Target, an SHSP domain-containing protein from Acidianus: MPAFRDLYDLVKKMMEEEEKEFKKMEEEIKKEFNEPLYTYYETDKEIYYIVDVPHLESQTLYIKMENNKLELSCKDKYGKCYHLELPVNNVEKYDVDVVRNKGFIKIILKKKSA

Starting nanobody (VHH): EVQLLESGGGEVQPGGSLRLSCAASGFTFSSSDMSWYRQAPGKQREWVSTINPNNIKIYAESVKGRFTISRDNAKNTLYLQMSSLRAEDTAVYYCAKSKRDEFVDLPEDDLYWGQGTLVTVKP

Co-folded model of the target and the binder:
Amino acid sequence: MPAFRDLYDLVKKMMEEEEKEFKKMEEEIKKEFNEPLYTYYETDKEIYYIVDVPHLESQTLYIKMENNKLELSCKDKYGKCYHLELPVNNVEKYDVDVVRNKGFIKIILKKKSA
Amino acid sequence: EVQLLESGGGEVQPGGSLRLSCAASGFTFSSSDMSWYRQAPGKQREWVSTINPNNIKIYAESVKGRFTISRDNAKNTLYLQMSSLRAEDTAVYYCAKSKRDEFVDLPEDDLYWGQGTLVTVKP
């Protein structure tokens, strides 16, 4: 049976470990999003964004297009988080296709009534 | 209650075409992300394509240029036009709806599933 002083030290150590766990959880929640590298090019009929995400985790891809931007978020299989916002003027002028594999996301903006 | 009813599956020769349909009810179809998945015998279920309410279409690379996802909001119907079919496309194809109607998203355990339609590509 621990003496009173030993019990006090144990309780204090438990409180310090609980605080350390809260800090770990807070840091994990504040995990910084990374901007992925991407290539842009345009043809007469289409605009391409090729976004480089090595080891893309397929079940994590989020894409939203609203008012003058296209937003992309995803993770790789190591848990690294990516975020990209691309300006898209007049989103109504485009039909959008996306193709993805294990290492890239290709966003294709197809010009309407070209 | 969400209901998804697939149809249009069948046997087809390599290089052939099929159009799958999914009749949807029990939710606001026009505001929902809709997806196709497939499961080959003995394999894990895999994602094929997703279309969001703003007509953004997302494809797995393995089907790019061969499959086209589309929707008809007036008929509450999701489509998958498949062309240039290969033996590796043989699978049961499932229509799916996310339980959360906010964003284009990749499927998780939070999906409603149809019963599936079998596509067989034969030599």

Residues are numbered sequentially along each chain, not by an antibody scheme. Every structure and binding outcome here is computed, and none comes from a measurement.

The starting nanobody lies along the target strand running from V96 to R100. Its CDR2 pairs with that strand as in a β-sheet: binder K57 makes backbone hydrogen bonds with target V96 and V98, and binder Y59 with target V98 and R100. Binder I56 rests against target M65 and V96, and binder I58 against target V98. From the binder framework, W47 meets target R100, K64 and E61 touch target V99, and E61 also hydrogen-bonds to target R100 and N101. Each step is compared with the reference, the best design so far, which is initially this nanobody. All changes are in the binder.

Step 1, I56S+Y59W, is predicted to diminish binding. The variant has no reliable placement on the target. Serine is too small and polar to reproduce the packing of I56 against target M65 and V96, and tryptophan adds bulk to the paired strand. Either change could be responsible.

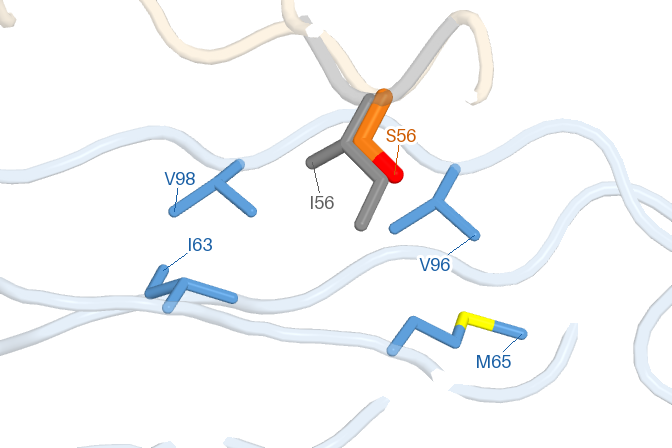
I56S, overlaid on the reference pose near target M65 and V96, with the old side chain gray, the new one orange and target residues blue. Only one of the repeated predictions is pictured each time, with dashes for its possible hydrogen bonds; the description keeps to bonds found in a majority of the models.

Step 2, I58Y+V104L+D105F, is predicted to be deleterious. In the reference, I58 sits against target V98, while CDR3 residues V104 and D105 only graze target L61. The variant's binding mode is uncertain. A tyrosine ring may fit poorly where isoleucine meets valine, but the CDR3 changes cannot be excluded.

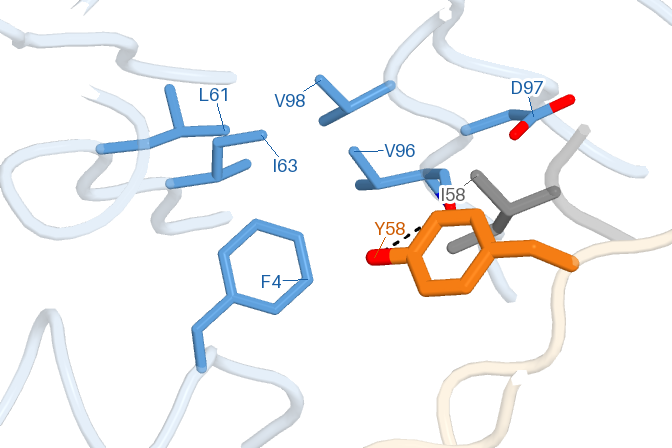
I58Y among target L61, I63, V96 and V98.

In step 3, N54S+Y59N is predicted to diminish binding. N54 has no stable target contact to lose, which casts suspicion on Y59, and no dependable complex emerges. Asparagine retains the backbone groups that pair with target V98 and R100, but it favors strands less than tyrosine does and may hold them in place less well.

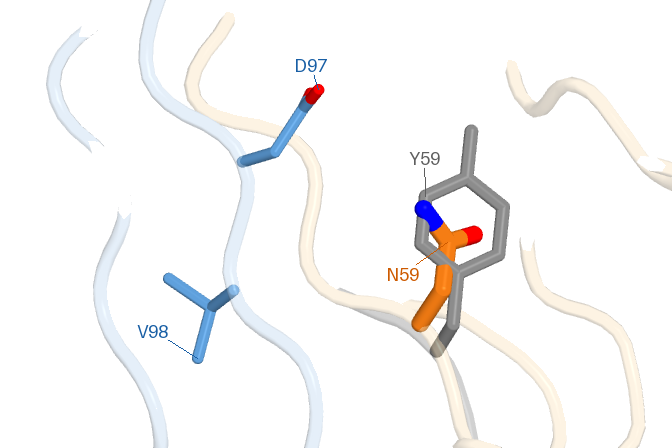
Y59N beside target D97 and V98.

Step 4, E102Y+L106D, is predicted to be beneficial. Neither CDR3 position touches the target consistently before or after, so direct contacts do not explain the gain. The nanobody does shift on the target, perhaps because relocating a negative charge and adding a ring alters the loop's preferred shape. Both changes enter the reference.

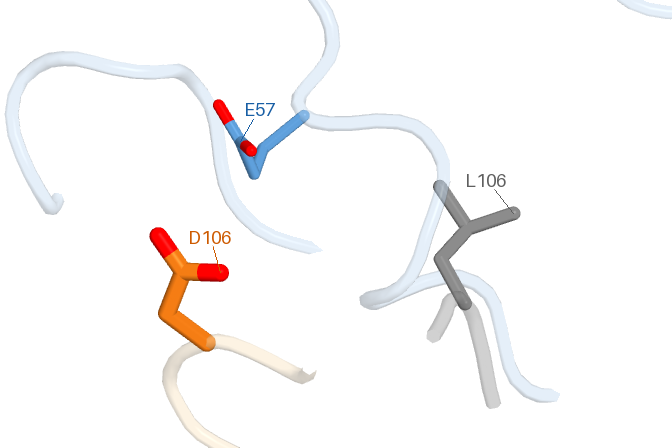
L106D near target E57, with the earlier binder overlaid on the new pose.

Step 5, N54D+D101G, is predicted to boost binding. Whereas N54 only brushes target K64 in the reference, D54 hydrogen-bonds to the backbone of target M65, a role that suits a short carboxylate accepting from an amide. Binder position 101 has no steady contact as either residue, although glycine may give CDR3 more freedom. The contributions are not separated, and both changes are carried forward.

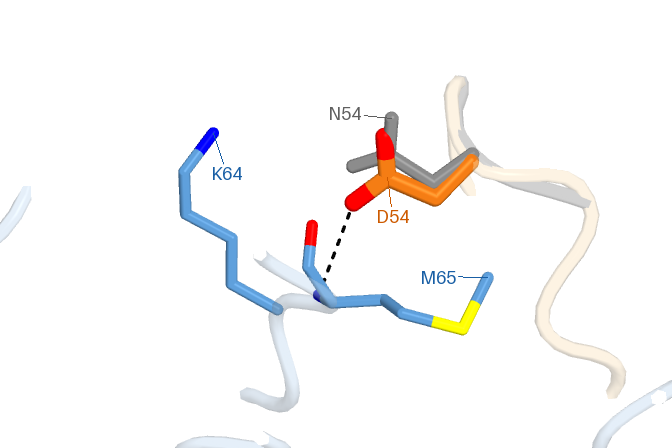
N54D beside target K64 and M65, with the earlier binder overlaid on the new pose.

Step 6, K57N+G101R, is predicted to be strongly deleterious. K57 pairs with the backbone of target V96 and V98 in the reference, whereas the variant cannot be placed with confidence. Asparagine may destabilize that strand, and arginine may restrict a loop conformation that glycine permits.

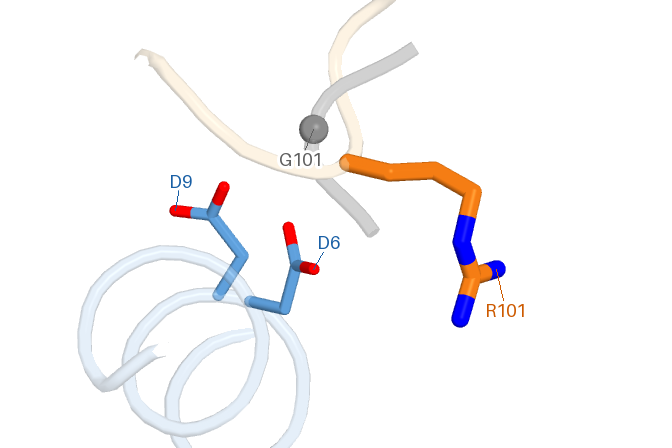
G101R, overlaid on the reference pose near target D6 and D9.

In step 7, K57L+F103R is predicted to diminish binding sharply. No well-defined complex remains. Leucine is compatible with a strand, so strand preference alone cannot account for this and the preceding result. The long, charged lysine may matter in itself, or arginine may be poorly tolerated at 103, even though F103 has no persistent target contact.

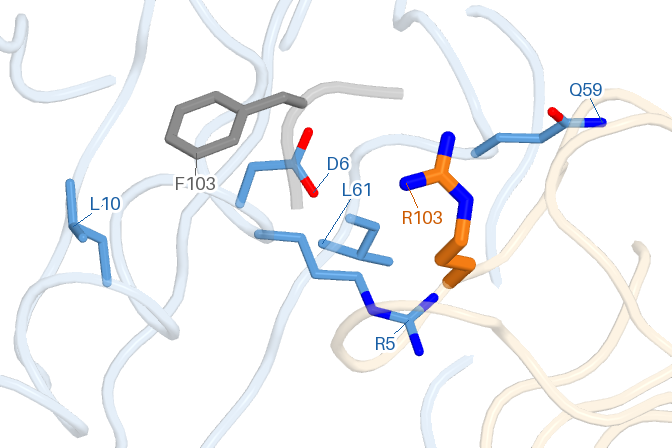
F103R, overlaid on the reference pose near target R5, D6 and L61.

Step 8, N52T+G101P+F103Y, is predicted to be highly deleterious. N52 hydrogen-bonds to the backbone of target I63 in the reference, while G101 and F103 have no steady partners. The variant's position is unresolved. The shorter threonine may fail to reach that backbone, and proline may stiffen CDR3 unfavorably, but no single change can be blamed.

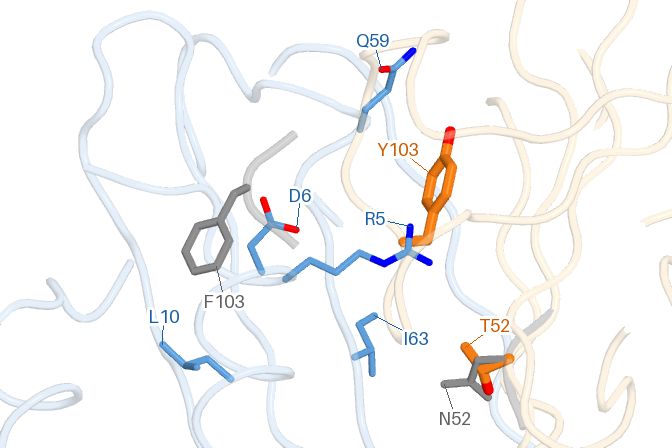
F103Y and N52T, overlaid on the reference pose near target D6, Q59 and I63.

Step 9, Y59P+F103L+V104I, is predicted to diminish binding greatly. The CDR3 changes are conservative and affect residues without stable contacts. Proline, however, lacks an amide hydrogen and cannot reproduce the full backbone pairing of Y59 with target V98 and R100. It is the likeliest reason that no credible pose is found.

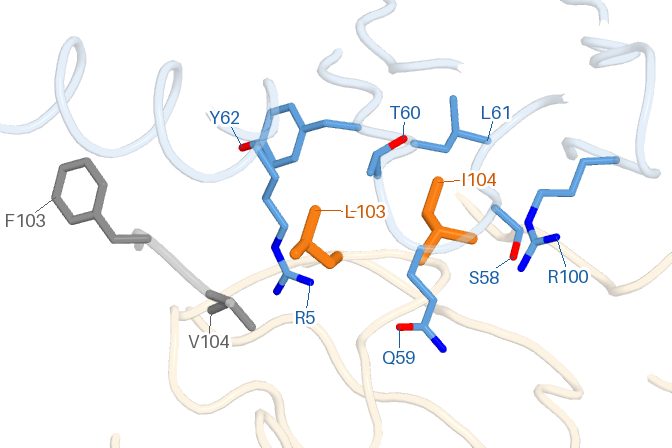
F103L and V104I, overlaid on the reference pose near target Q59, L61 and Y62.

In step 10, N55D+Y59D is predicted to be strongly deleterious. The reference has a glancing contact from N55 to target V96 and the strand pairing at Y59, and the variant has no settled binding mode. Aspartate is a poor strand former, and added negative charge near target D97 may also be unfavorable.

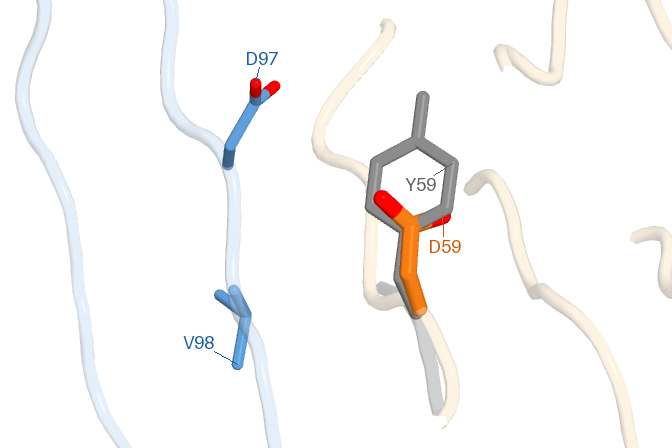
Y59D, overlaid on the reference pose beside target D97 and V98.

Step 11, I56P+Y59L+G101A, is predicted to diminish binding severely. In the reference, I56 nestles among target I63, K64, M65 and V96. Proline would reduce that packing and constrain the backbone just ahead of the paired segment, where Y59 is also replaced. With no trustworthy structure for the variant, these effects and the loss of glycine cannot be told apart.

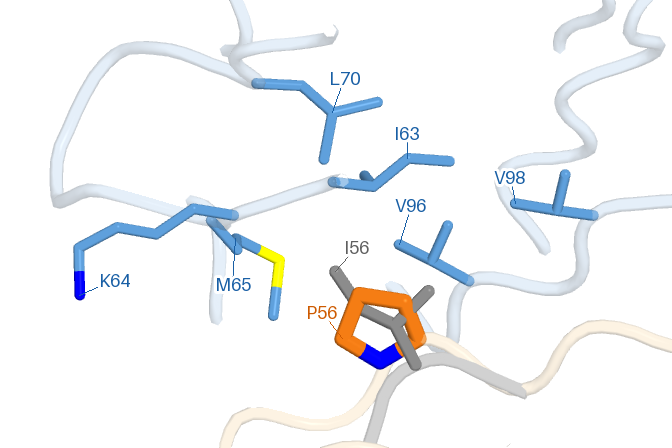
I56P, overlaid on the reference pose among target I63, K64, M65 and V96.

Step 12, I56Y+F103R, is predicted to be highly deleterious. The complex is again poorly defined. Tyrosine may be too large for the hydrophobic patch that isoleucine occupies, which, together with the serine and proline variants, suggests a need for close fit. However, F103R also appears in step 7 and could contribute to both losses.

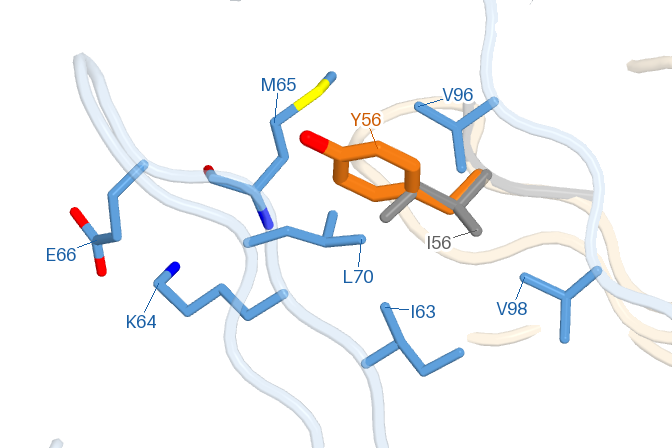
I56Y, overlaid on the reference pose among target I63, M65, L70 and V96.

Step 13, N55P+F103Y+D106L, is predicted to boost binding greatly. Unlike F103, which has no steady contact, Y103 lies against target A3, D6 and Y62 and hydrogen-bonds to D6 and the backbone of A3. Its neighbors engage too: Y102 gains backbone pairing with target I63, and V104 pairs with and rests against target L61. The added hydroxyl plausibly anchors CDR3 as a second paired segment.

P55, like N55, only skims target V96, and the restored L106 lightly touches target Q59, although either could help shape its loop. The presence of F103Y in step 8 shows that it does not guarantee a gain. All three changes pass into the reference.

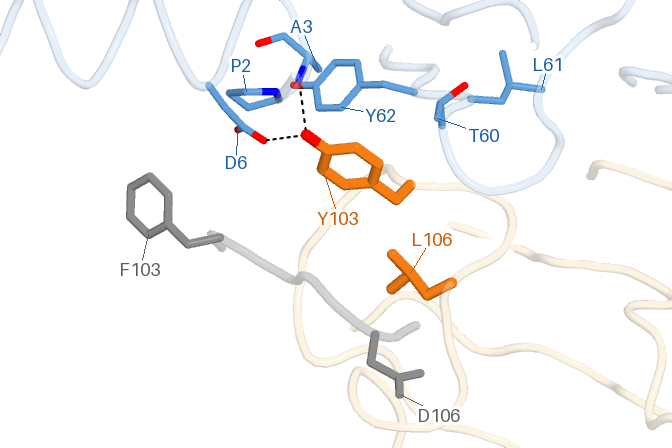
F103Y and D106L near target A3, D6 and Y62, with the earlier binder overlaid on the new pose.

Step 14, K57A+V104G+E108S, is predicted to be strongly deleterious. Both paired segments are altered, and the variant lacks a reliable pose. Glycine removes the side chain that contacts target L61 and I63 and probably loosens the CDR3 backbone, while alanine truncates K57 in CDR2. E108 has no lasting target contact to lose.

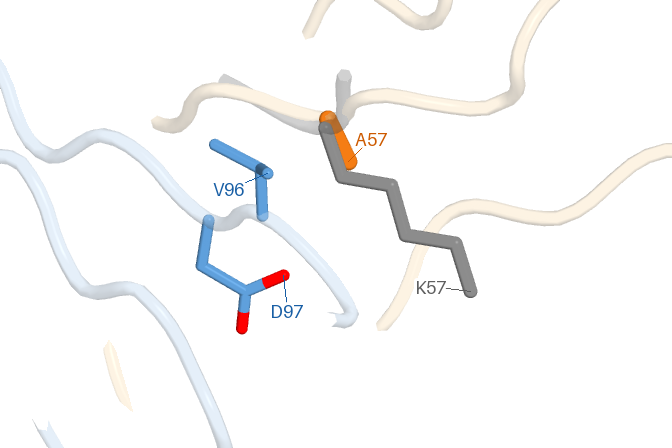
K57A, overlaid on the reference pose beside target V96 and D97.

In step 15, P55Y+K57A is predicted to diminish binding sharply. Here the placement becomes uncertain even with CDR3 intact. P55 makes only marginal contact with target V96, so the recurring loss of K57 is the more suggestive explanation. Its positive charge may suit nearby target D97, although its modelled bonds involve only the backbone.

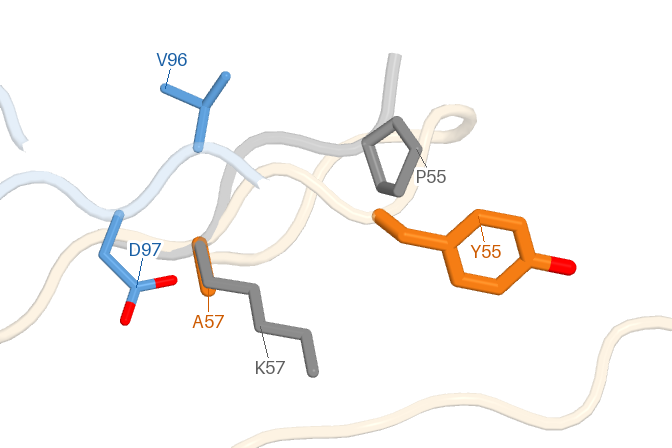
K57A and P55Y, overlaid on the reference pose beside target V96 and D97.

Step 16, D54Y+D105I+L106Q, is predicted to be highly deleterious. Y54 lies against target K64 and M65 but loses the hydrogen bond to the M65 backbone. I105 contacts target S58, Q59 and R100 but cannot keep the salt bridge between D105 and R100. Q106 loses a slight contact with target Q59. Although Y103 now touches target T60, Y102 gives up its pairing with target I63 and its packing against target K64. The new packing apparently fails to compensate for the lost polar bonds.

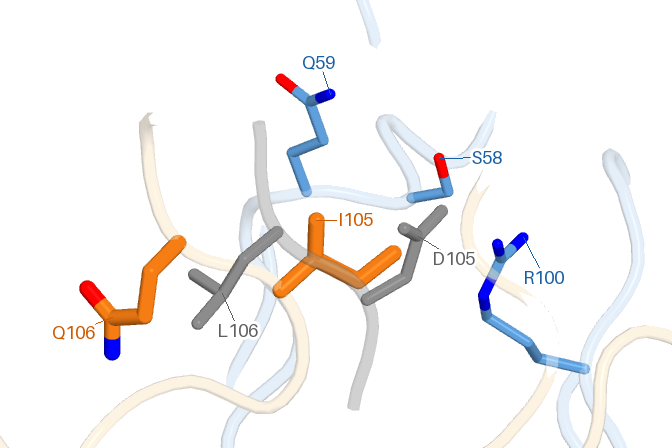
D105I and L106Q beside target S58, Q59 and R100.

Step 17, P55T+D105E, is predicted to be neutral. E105 preserves the salt bridge with target R100, hydrogen-bonds to target S58 and contacts target Q59. T55 remains at the fringe of target V96, and I56 loses contact with target K64. Set beside step 16, this suggests that charge matters more than length at 105. The reference is unchanged.

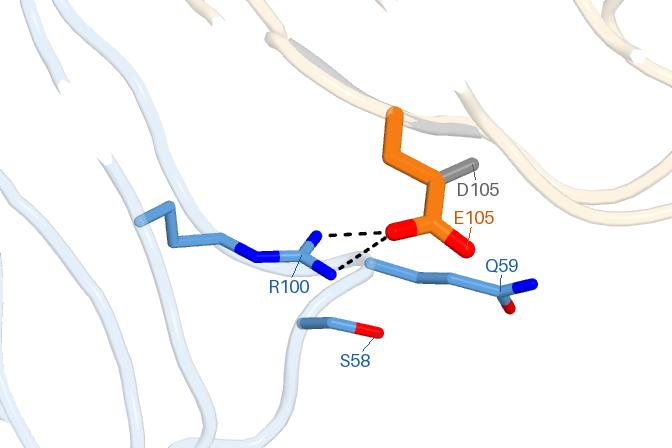
D105E beside target S58, Q59 and R100.

The best design overall is that of step 13, which differs from the start by N54D+N55P+D101G+E102Y+F103Y. Its interface is modelled with confidence, and it is predicted to bind far better than the starting nanobody.

Final sequence: EVQLLESGGGEVQPGGSLRLSCAASGFTFSSSDMSWYRQAPGKQREWVSTINPDPIKIYAESVKGRFTISRDNAKNTLYLQMSSLRAEDTAVYYCAKSKRGYYVDLPEDDLYWGQGTLVTVKP

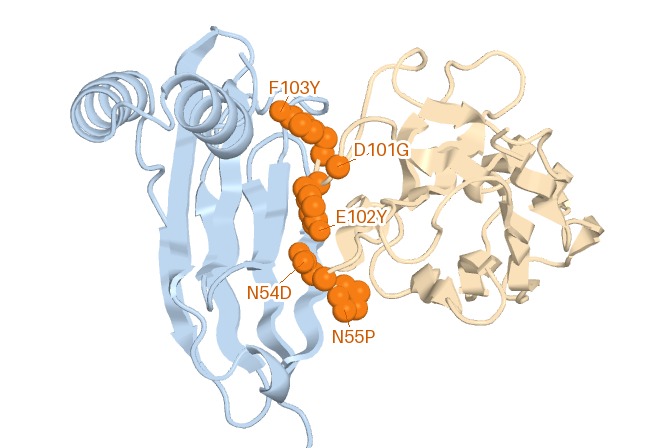
The final complex, with the target pale blue, the binder pale orange and side chains that differ from the start as orange spheres.

The predictions favor a binder that pairs its backbone with two stretches of this target: CDR2 K57 and Y59, extended by framework E61, along target V96 to R100, and CDR3 Y102 and V104 along target L61 to I63. Branched hydrophobic side chains at binder 56, 58 and 104 cover target L61, I63, V96 and V98. Around this core, the favored residues are short hydrogen-bonding ones at 52 and 54 (asparagine and aspartate), tyrosine at 103 reaching target A3 and D6, and either acidic residue at 105 facing target R100. In the framework, W47 rests on target R100 and binder K64 forms a salt bridge with target D97.

Position 55 accepts proline or threonine. The predictions disfavor replacing K57 or Y59, shrinking or enlarging I56, placing proline or glycine within the paired segments, and exchanging the acids at 54 and 105 for bulky uncharged residues. Because every step combines changes, these preferences for individual positions remain inferences.